The target is a calcium/calmodulin-dependent protein kinase type II subunit delta-like protein from Ptychodera flava, possibly just one domain of it. Its sequence is: MAKSFRRESGQRLHQSPLRATYTFSAGVIISLLLLGVKTTKADEDPKEEIIRITKEMLHAIDHRDFNTYRNMTVNYLSCFEPQTKGQLVEGLDFHKYFFDRFPISDGPTTIVNPRVHLFGTDVACIGYVRLRQRMVGSTAEVLQTQETRVWQKINGQWKLIHFHRSDS

Our binder is a 120-residue nanobody that starts as: QVQLQESGGGLVQAGGSLRLSCAASGSISSIDYMGWYRQAPGKEREFVAGIASDGITYYADSVKGRFTISRDNDTVYLQMNSLKPEDTAVYYCAALEIIDVDRERYVVYWGQGTQVTVSS

Folding the sequences together gives this model.
């Protein structure tokens, strides 16, 4: 019974009536509450937050949404990729070429056994195995990569600053 | 295998111009992208400019309006105008071969580099 509000707020009964102080602009407050519907994410476990933003970024990559990807990364993003022959490469603008050239990858994608390490409140490292299901010709295949990504909170937003990707 | 040979580096005064060339040879039929990266002492190798086989170009913000990349089949050129001391680096040619588009597999080939030095 008392849990009926749990999904909407995702929290206990202590939703602050601070917004009630704004009752003179109730329409705005109600709209923000409906949009903010939300803010149950404000209590999100920091490790789960890193997993969630990593999934959001991978979705943008798979759907070739460069604008979302760029907004989640820094301009000086560095990386190791498979078959770059061990060169550490810096510069986000080069990544746009890959978004332009590879078709949308809308098959199922799974992150397996993600492990998050937090360093204070502003830095995180996540490692996982990424599985993507693809049709290659007439055959269904699963593409596997191992990925490590380093996130830094900059001006209140998590940004990807480095990654290492390998395949098997 | 693909081999890349850079040329055109050298010493130039600030405000000057240089033109780099990179010729690809070997098994080059599948090269889709050629470009330039640079590495100054103590810094990471950073992207400068690139061009795809369909003529689409890509530039780092730091060189837009000053550098122009162009391609004639298996040779890529980088025209560098209004050079600054900050452009001093070893410039590496890179070529990218797409092996399998469905599996998102590719190979990058690197040249040996050519030194560009811009004196103030």
């Amino acid at each position: 019974m008392a849990k009926s509000f749990r999904r909407e707020s995702g929290q206990r009964l202590h939703q602050s009536p601070l917004r009630a102080t704004y009752t003179f602009s109730a329409g705005v407050i109600i709209s923000l509450l409906l949009l903010g519907v939300k803010t149950t994410k404000a209590d999100e476990d920091p490790k789960e937050e890193i997993i969630r933003i990593t999934k959001e970024m991978l979705h943008a990559i798979d759907h070739r949404d460069f604008n979302t990807y760029r907004n989640m990364t820094v301009n000086y993003l560095s990386c190791f990729e498979p078959q770059t022959k061990g060169q550490l490469v810096e510069g986000l603008d080069f990544h746009k070429y890959f978004f332009d050239r590879f078709p949308i990858s809308d098959g199922p994608t799974t992150i397996v056994n993600p492990r998050v390490h937090l360093f204070g409140t502003d830095v995180a490292c996540i490692g996982y195995v990424r599985l993507r299901q693809r049709m290659v010709g007439s055959t269904a295949e699963v593409l596997q990569t191992q990925e490590t990504r380093v996130w830094q909170k900059i001006n209140g937003q998590w940004k990807l600053i480095h990654f290492h990707r390998s395949d098997s | 295998q693909v081999q890349l040979q850079e040329s055109g580096g050298g010493l130039v005064q600030a405000g000057g111009s240089l033109r780099l060339s990179c010729a690809a040879s070997g098994s080059i039929s599948s090269i889709d992208y050629m470009g330039w990266y640079r590495q100054a002492p103590g810094k990471e190798r950073e992207f400068v400019a690139g061009i795809a086989s369909d003529g689409i170009t890509y530039y780092a913000d730091s060189v837009k309006g000053r550098f122009t990349i162009s391609r004639d089949n298996d040779t890529v050129y980088l025209q560098m105008n209004s050079l600054k001391p900050e452009d001093t680096a070893v410039y590496y040619c890179a070529a990218l071969e797409i092996i399998d588009v469905d599996r998102e597999r590719y190979v990058v080939y690197w040249g040996q580099g050519t030194q560009v030095t811009v004196s103030s």

Numbering runs sequentially along each chain and follows no antibody scheme. The site on the target includes a helix bearing Phe94, Tyr97, Phe98 and Arg101, strands bearing Arg132, Arg134, Val136, Glu141 and Leu143, the stretch from Gln83 to Glu90, and the loop residues Arg64 and Phe102. The nanobody meets it with both CDR loops and framework.

Every structure and every verdict on binding here is computed, not measured. Each step makes one or more swaps in the running best, initially the starting nanobody.

We begin in CDR3 with Asp102→Ala and Val107→Thr. The aspartate rests against target Val136, and the valine grazes target Gln83. Should this pair go into an affinity-maturation round?

It is optional, since predicted binding seems unaffected, and the running best stays. Ala102 still meets target Val136, so that contact apparently needs no charge, while Thr107 hydrogen-bonds to target Lys85.

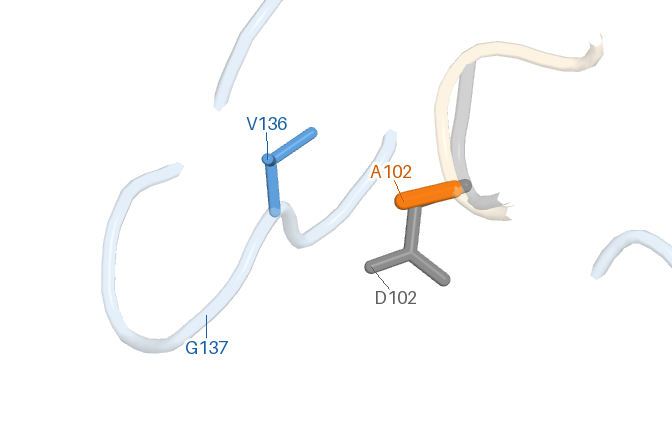
Asp102→Ala is shown with the old side chain gray, the new one orange, and target Val136 and Gly137 blue. The close-ups each come from a single predicted structure, whose polar contacts are dashed; the text goes by what most predictions agree on, which may be fewer bonds.

Now take Tyr58→Lys in CDR2 and Tyr106→Asn in CDR3. Binder Tyr58 lies against target Lys96, Tyr97 and Asp100, hydrogen-bonding to the last, and binder Tyr106 touches target Phe98. Is this an improvement or a regression?

It is a large predicted regression, and we drop it. The nanobody cannot be placed reliably, leaving no new contacts to read. Lost packing against the helix is plausible, but we cannot blame either swap individually.

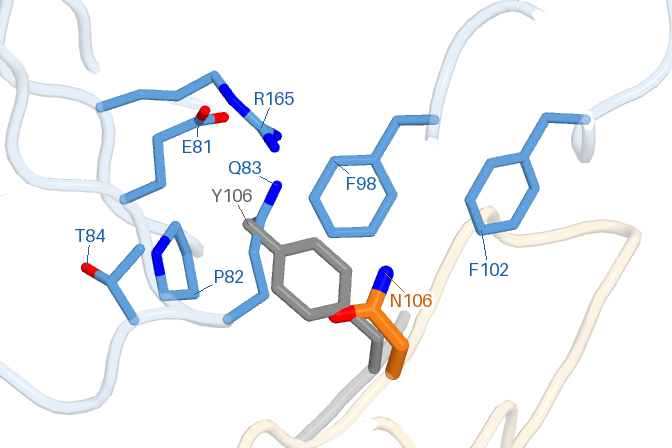
Tyr106→Asn is shown with target Gln83, Phe98 and Phe102.

Consider Val107→Thr alone, where the valine only brushes target Gln83. Would you call it beneficial, detrimental or neutral?

The prediction is neutral, so the swap is not kept. The threonine skims target Gln83 and Lys85, and binder Arg105 gains a salt bridge to target Asp167. Neither change seems to count for much.

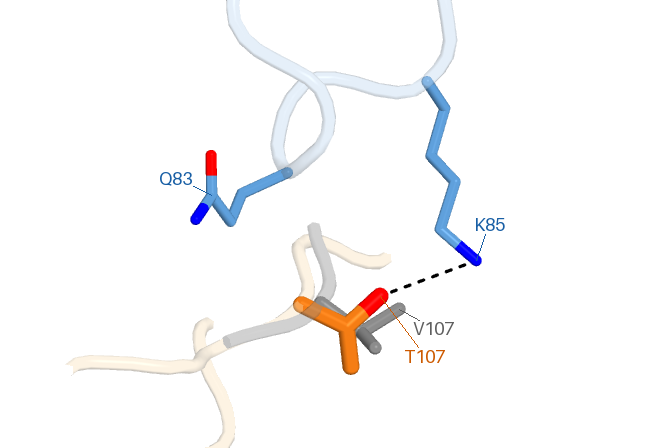
Val107→Thr is shown beside target Gln83 and Lys85.

The next step pairs Asp102→Gly with Tyr106→Ser, replacing CDR3 residues that touch target Val136 and Phe98, respectively. Should we take these forward?

No; they seem to undermine predicted binding severely, and no dependable arrangement of the complex emerges. Glycine may loosen the loop, and serine offers a phenylalanine little nonpolar surface, but the effects cannot be separated.

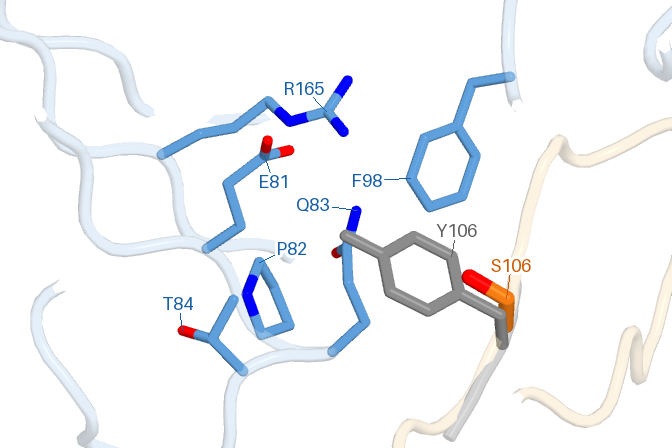
Tyr106→Ser is shown with target Gln83, Thr84 and Phe98.

Arg103→Asp reverses a charge in CDR3. The arginine lies across target Val136 and Leu143 and forms a salt bridge with target Glu141. Does the variant improve on the running best or fall behind?

It falls far behind in the prediction and is discarded. Asp103 pairs with target Arg134 and still touches Leu143, but gives up Glu141 and Val136. Binder Asp102 also loses target Val136, and binder Val108 loses target Thr84. The new salt bridge apparently cannot replace the long arginine's combination of reach, packing and charge.

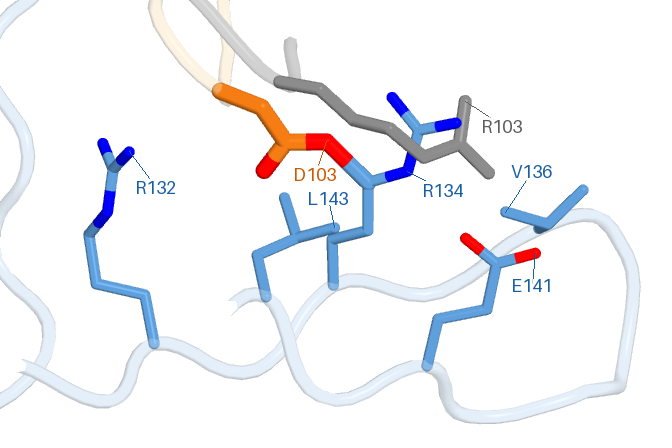
Arg103→Asp is shown among target Arg134, Val136, Glu141 and Leu143.

Try Val107→Thr together with Val108→Thr in CDR3. The first valine grazes target Gln83, while the second shares a backbone-to-backbone hydrogen bond with it and leans on target Thr84. Which label fits: beneficial, detrimental or neutral?

The pair is predicted to be beneficial, and both swaps enter the running best. Thr107 hydrogen-bonds to target Lys85. Thr108 keeps the backbone pairing and adds a hydrogen bond to the backbone of target Gln83. Elsewhere, binder Glu46 no longer sits near the like-charged target Glu90, and binder Arg103 loses target Leu143.

Threonine has roughly valine's shape but carries a hydroxyl, which probably suits this polar edge. Since Val107→Thr alone is neutral, Val108→Thr appears to make the difference, though it may need its neighbor.

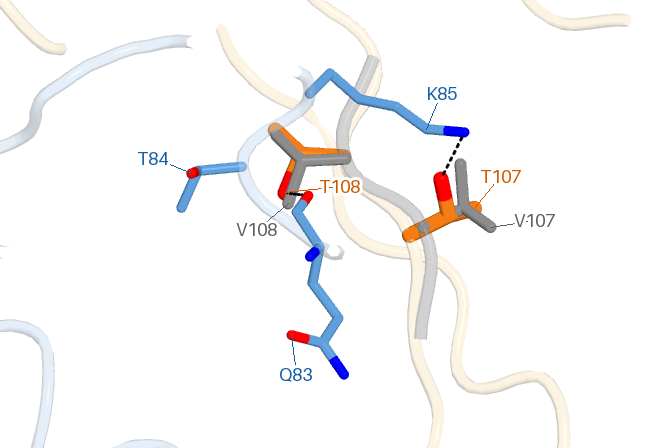
Val107→Thr and Val108→Thr are shown with target Gln83, Thr84 and Lys85.

Next come Asp32→Trp in CDR1 and Tyr106→Phe. The aspartate hydrogen-bonds to target Tyr97 and forms a salt bridge with target Arg101, and the tyrosine now nestles against target Gln83, Phe98 and Phe102. Do these swaps belong in a maturation round?

No; predicted binding is much worse, with no trustworthy placement of the nanobody. Phenylalanine keeps the ring, so we might suspect the bulky, uncharged tryptophan, but the missing tyrosine hydroxyl could also matter.

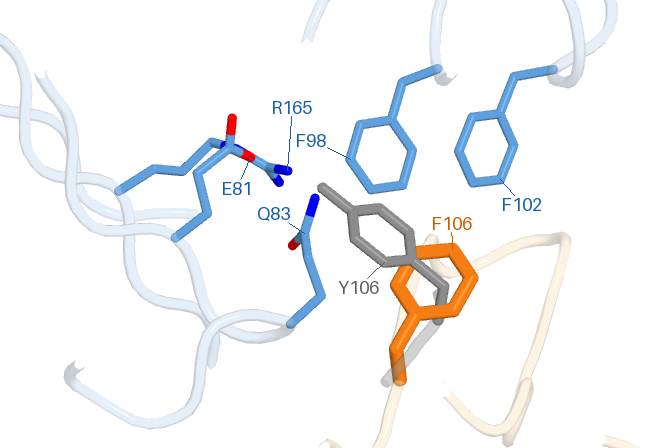
Tyr106→Phe is shown with target Glu81, Gln83, Phe98 and Phe102.

Suppose we make Val101→Tyr and Tyr106→Val in CDR3. The original valine touches target Pro103, and the original tyrosine touches target Gln83, Phe98 and Phe102. Is that a gain or a loss?

It is neither; the variant is predicted to perform on par, and we leave it. Val106 retains those partners, while Tyr101 reaches target Phe102 as well as Pro103. Binder Asp32 and Ile98 gain packing against target Arg101, and binder Arg103 regains target Leu143. A smaller nonpolar residue can apparently serve at position 106, at least alongside Tyr101.

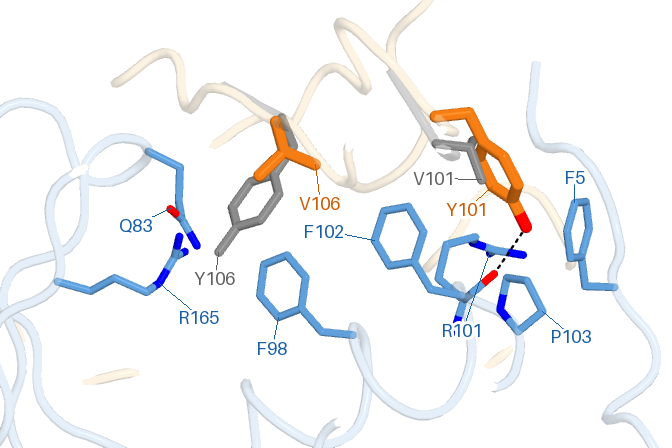
Val101→Tyr and Tyr106→Val are shown with target Gln83, Phe98, Phe102 and Pro103.

Now consider Asp54→Gly in CDR2 and Arg105→Glu in CDR3. The aspartate forms a salt bridge with target Arg101, and the arginine forms one with target Asp167. Is the pair beneficial, detrimental or neutral?

It is computed to be beneficial, and both swaps are carried forward. Neither new residue holds a lasting contact with the target, although binder Asp32 gains packing against target Arg101 and binder Arg103 against target Leu143. The contacts do not really explain the gain, and neither swap can claim it alone. Still, notice that a salt bridge in a model can be dispensable.

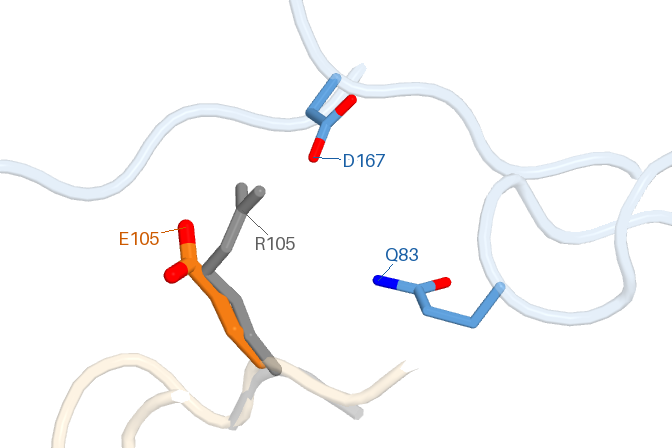
Arg105→Glu is shown with target Gln83 and Asp167.

This step combines Glu104→Ala and Tyr106→Arg in CDR3. The glutamate forms salt bridges with target Arg64 and Arg132 and touches target Phe102. The tyrosine hydrogen-bonds to target Glu81 and lies against target Gln83, Phe98 and Phe102. Should we adopt them?

No; expected binding drops sharply, and the complex cannot be modelled with confidence. Removing a negative charge near the target's arginines while putting a positive one against its aromatic rings could plausibly hurt in both places.

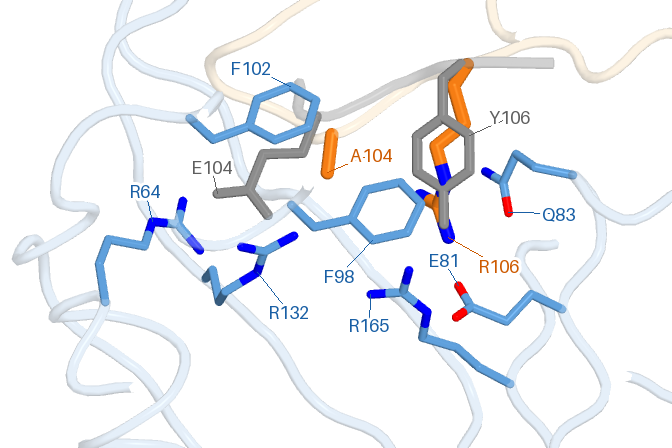
Glu104→Ala and Tyr106→Arg are laid onto the earlier design's pose, with target Arg64, Phe98, Phe102 and Arg132.

Turn to CDR1 and Tyr33→Asp, where the tyrosine rests on target Tyr97. Do you expect an improvement or a regression?

The prediction is an improvement, and Asp33 joins the running best. It hydrogen-bonds to target Tyr97 and meets target Arg101 through both packing and a salt bridge, the very contacts that binder Asp32 now gives up. Binder Phe47 also gains target Tyr97, and binder Ala52 and Tyr58 gain target Arg101. A likely reading is that the small acid takes over its neighbor's job and lets the surrounding surface settle against the helix.

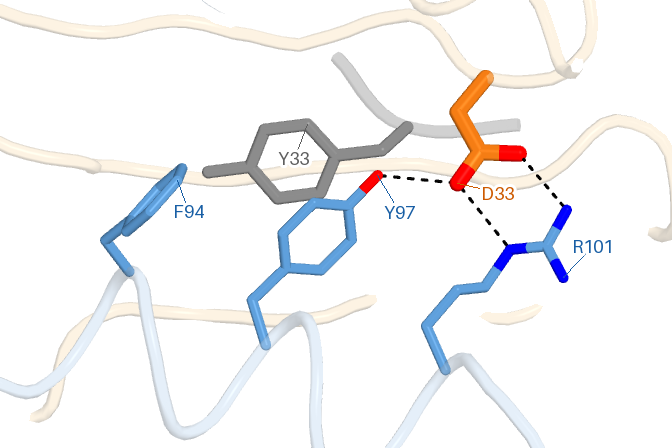
Tyr33→Asp is shown with target Phe94, Tyr97 and Arg101.

Take Arg103→His with Thr108→Glu. The arginine engages target Val136, Leu143 and Glu141, and the threonine hydrogen-bonds to the backbone of target Gln83. Would you label this helpful, harmful or neutral?

It is predicted to be very harmful, and we keep neither swap. His103 hydrogen-bonds to target Arg134 and Glu141 and touches Arg134 and Leu143, but lacks the salt bridge and the Val136 contact. Glu108 keeps only the backbone pairing. Binder Val101 gains target Pro103, while binder Ala52, Leu96 and Asp102 lose their packing against target Arg101, Phe98 and Val136, respectively. Either swap could lie behind this loosening.

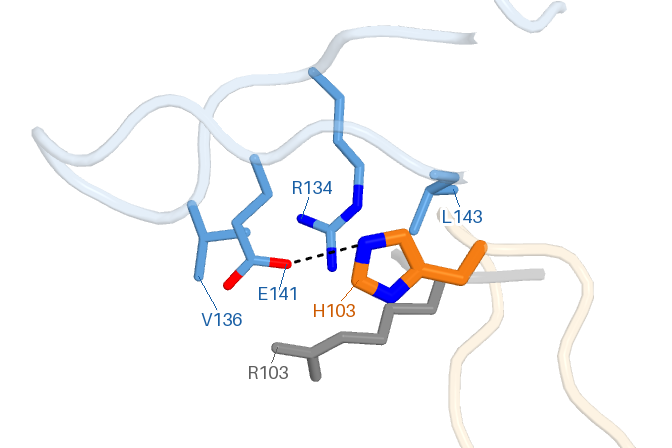
Arg103→His is shown among target Arg134, Val136, Glu141 and Leu143.

Here are Ile98→Pro and Asp102→Ser, both in CDR3. The isoleucine touches target Phe102, while the aspartate touches target Val136 and hydrogen-bonds to the backbone of target Gly137. Should these go into maturation?

No; they seem to weaken predicted binding. Pro98 has no persistent partner, and Ser102 makes a backbone hydrogen bond with target Arg134. Among other shifts, binder Leu96 loses target Phe98 and Phe102, and binder Glu105 approaches the like-charged target Asp167. Proline may bend the loop away from the aromatic patch, though the serine could contribute.

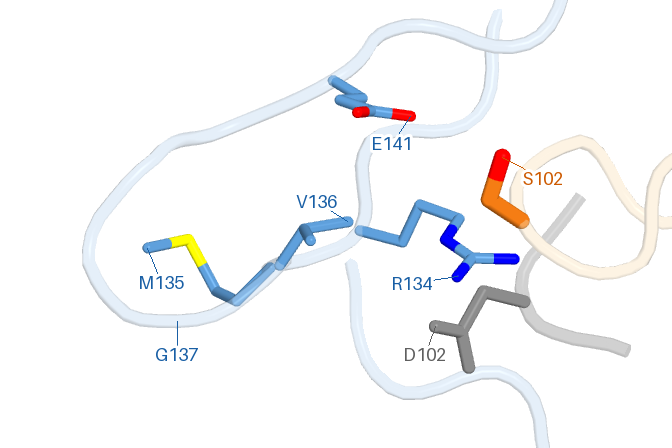
Asp102→Ser is shown with target Arg134, Val136 and Gly137.

Now try Asp32→Arg with Glu104→Pro. The aspartate by now only brushes target Arg101, whereas the glutamate bridges target Arg64 and Arg132 and hydrogen-bonds to target Ser105. Is this an advance or a setback?

It is a large predicted setback, so the running best stands. With no reliable structure, we can only suspect the lost salt bridges, a constrained loop, or repulsion between the new arginine and target Arg101.

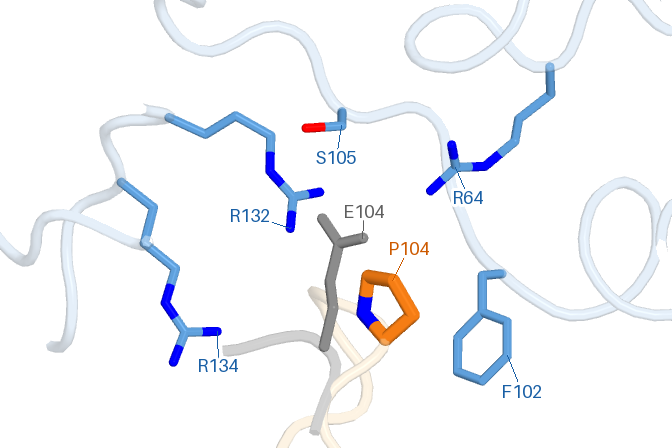
Glu104→Pro is shown with target Arg64, Ser105 and Arg132.

Consider Glu104→Gly by itself, replacing that same partner of target Arg64, Arg132 and Ser105. Is it beneficial, detrimental or neutral?

It is predicted to be detrimental and is not kept. Glycine merely skims target Gln83, Phe98 and Phe102. Among the shifts elsewhere, binder Asp100 gains a salt bridge to target Arg134, but binder Asp102 loses target Val136 and Gly137. This isolated swap suggests that the glutamate helps anchor CDR3 at the target's arginines.

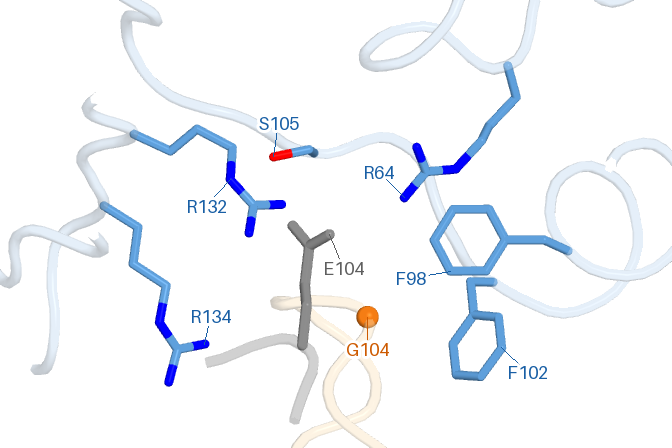
Glu104→Gly is shown with target Arg64, Phe98, Phe102 and Arg132.

The best design overall carries Tyr33→Asp, Asp54→Gly, Arg105→Glu, Val107→Thr and Val108→Thr. It is predicted to bind far better than the start, with a confidently modelled interface. Its sequence is: QVQLQESGGGLVQAGGSLRLSCAASGSISSIDDMGWYRQAPGKEREFVAGIASGGITYYADSVKGRFTISRDNDTVYLQMNSLKPEDTAVYYCAALEIIDVDREEYTTYWGQGTQVTVSS

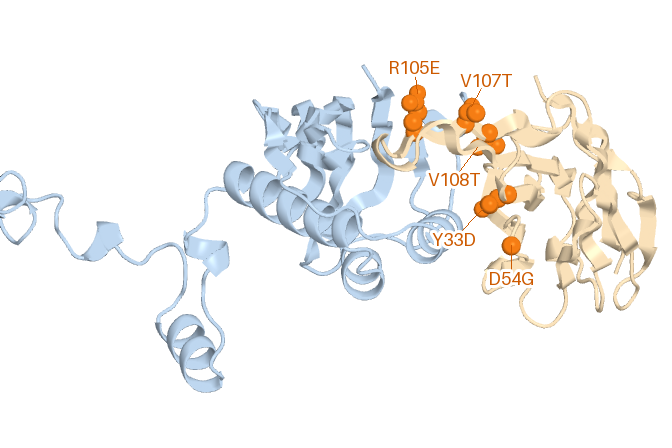
The final complex is shown with the target pale blue, the binder pale orange, and side chains that differ from the start as orange spheres.

So what does this target want from a binder? The predictions favor well-placed charges: a small acid at binder position 33 for target Tyr97 and Arg101, glutamate at 104 for target Arg64 and Arg132, and arginine at 103 to span target Val136, Leu143 and Glu141. They also favor threonines together at binder positions 107 and 108, offering hydrogen bonds to target Lys85 and the Gln83 backbone.

The favored design covers target Phe98 and Phe102 with nonpolar surface from binder Leu96, Ile98 and Tyr106, and target Phe94 and Tyr97 with the rings of binder Tyr37, Phe47 and Tyr58. Its framework residues Glu44, Arg45 and Trp110 meet the target between Thr84 and Glu90, though no step tests them.

The predictions argue against aspartate at binder position 103 and glycine at 104. Less certainly, because these swaps come in pairs, they disfavor proline at 98 or 104, asparagine, serine or arginine at 106, histidine at 103, glutamate at 108, lysine at 58, and bulky residues at 32.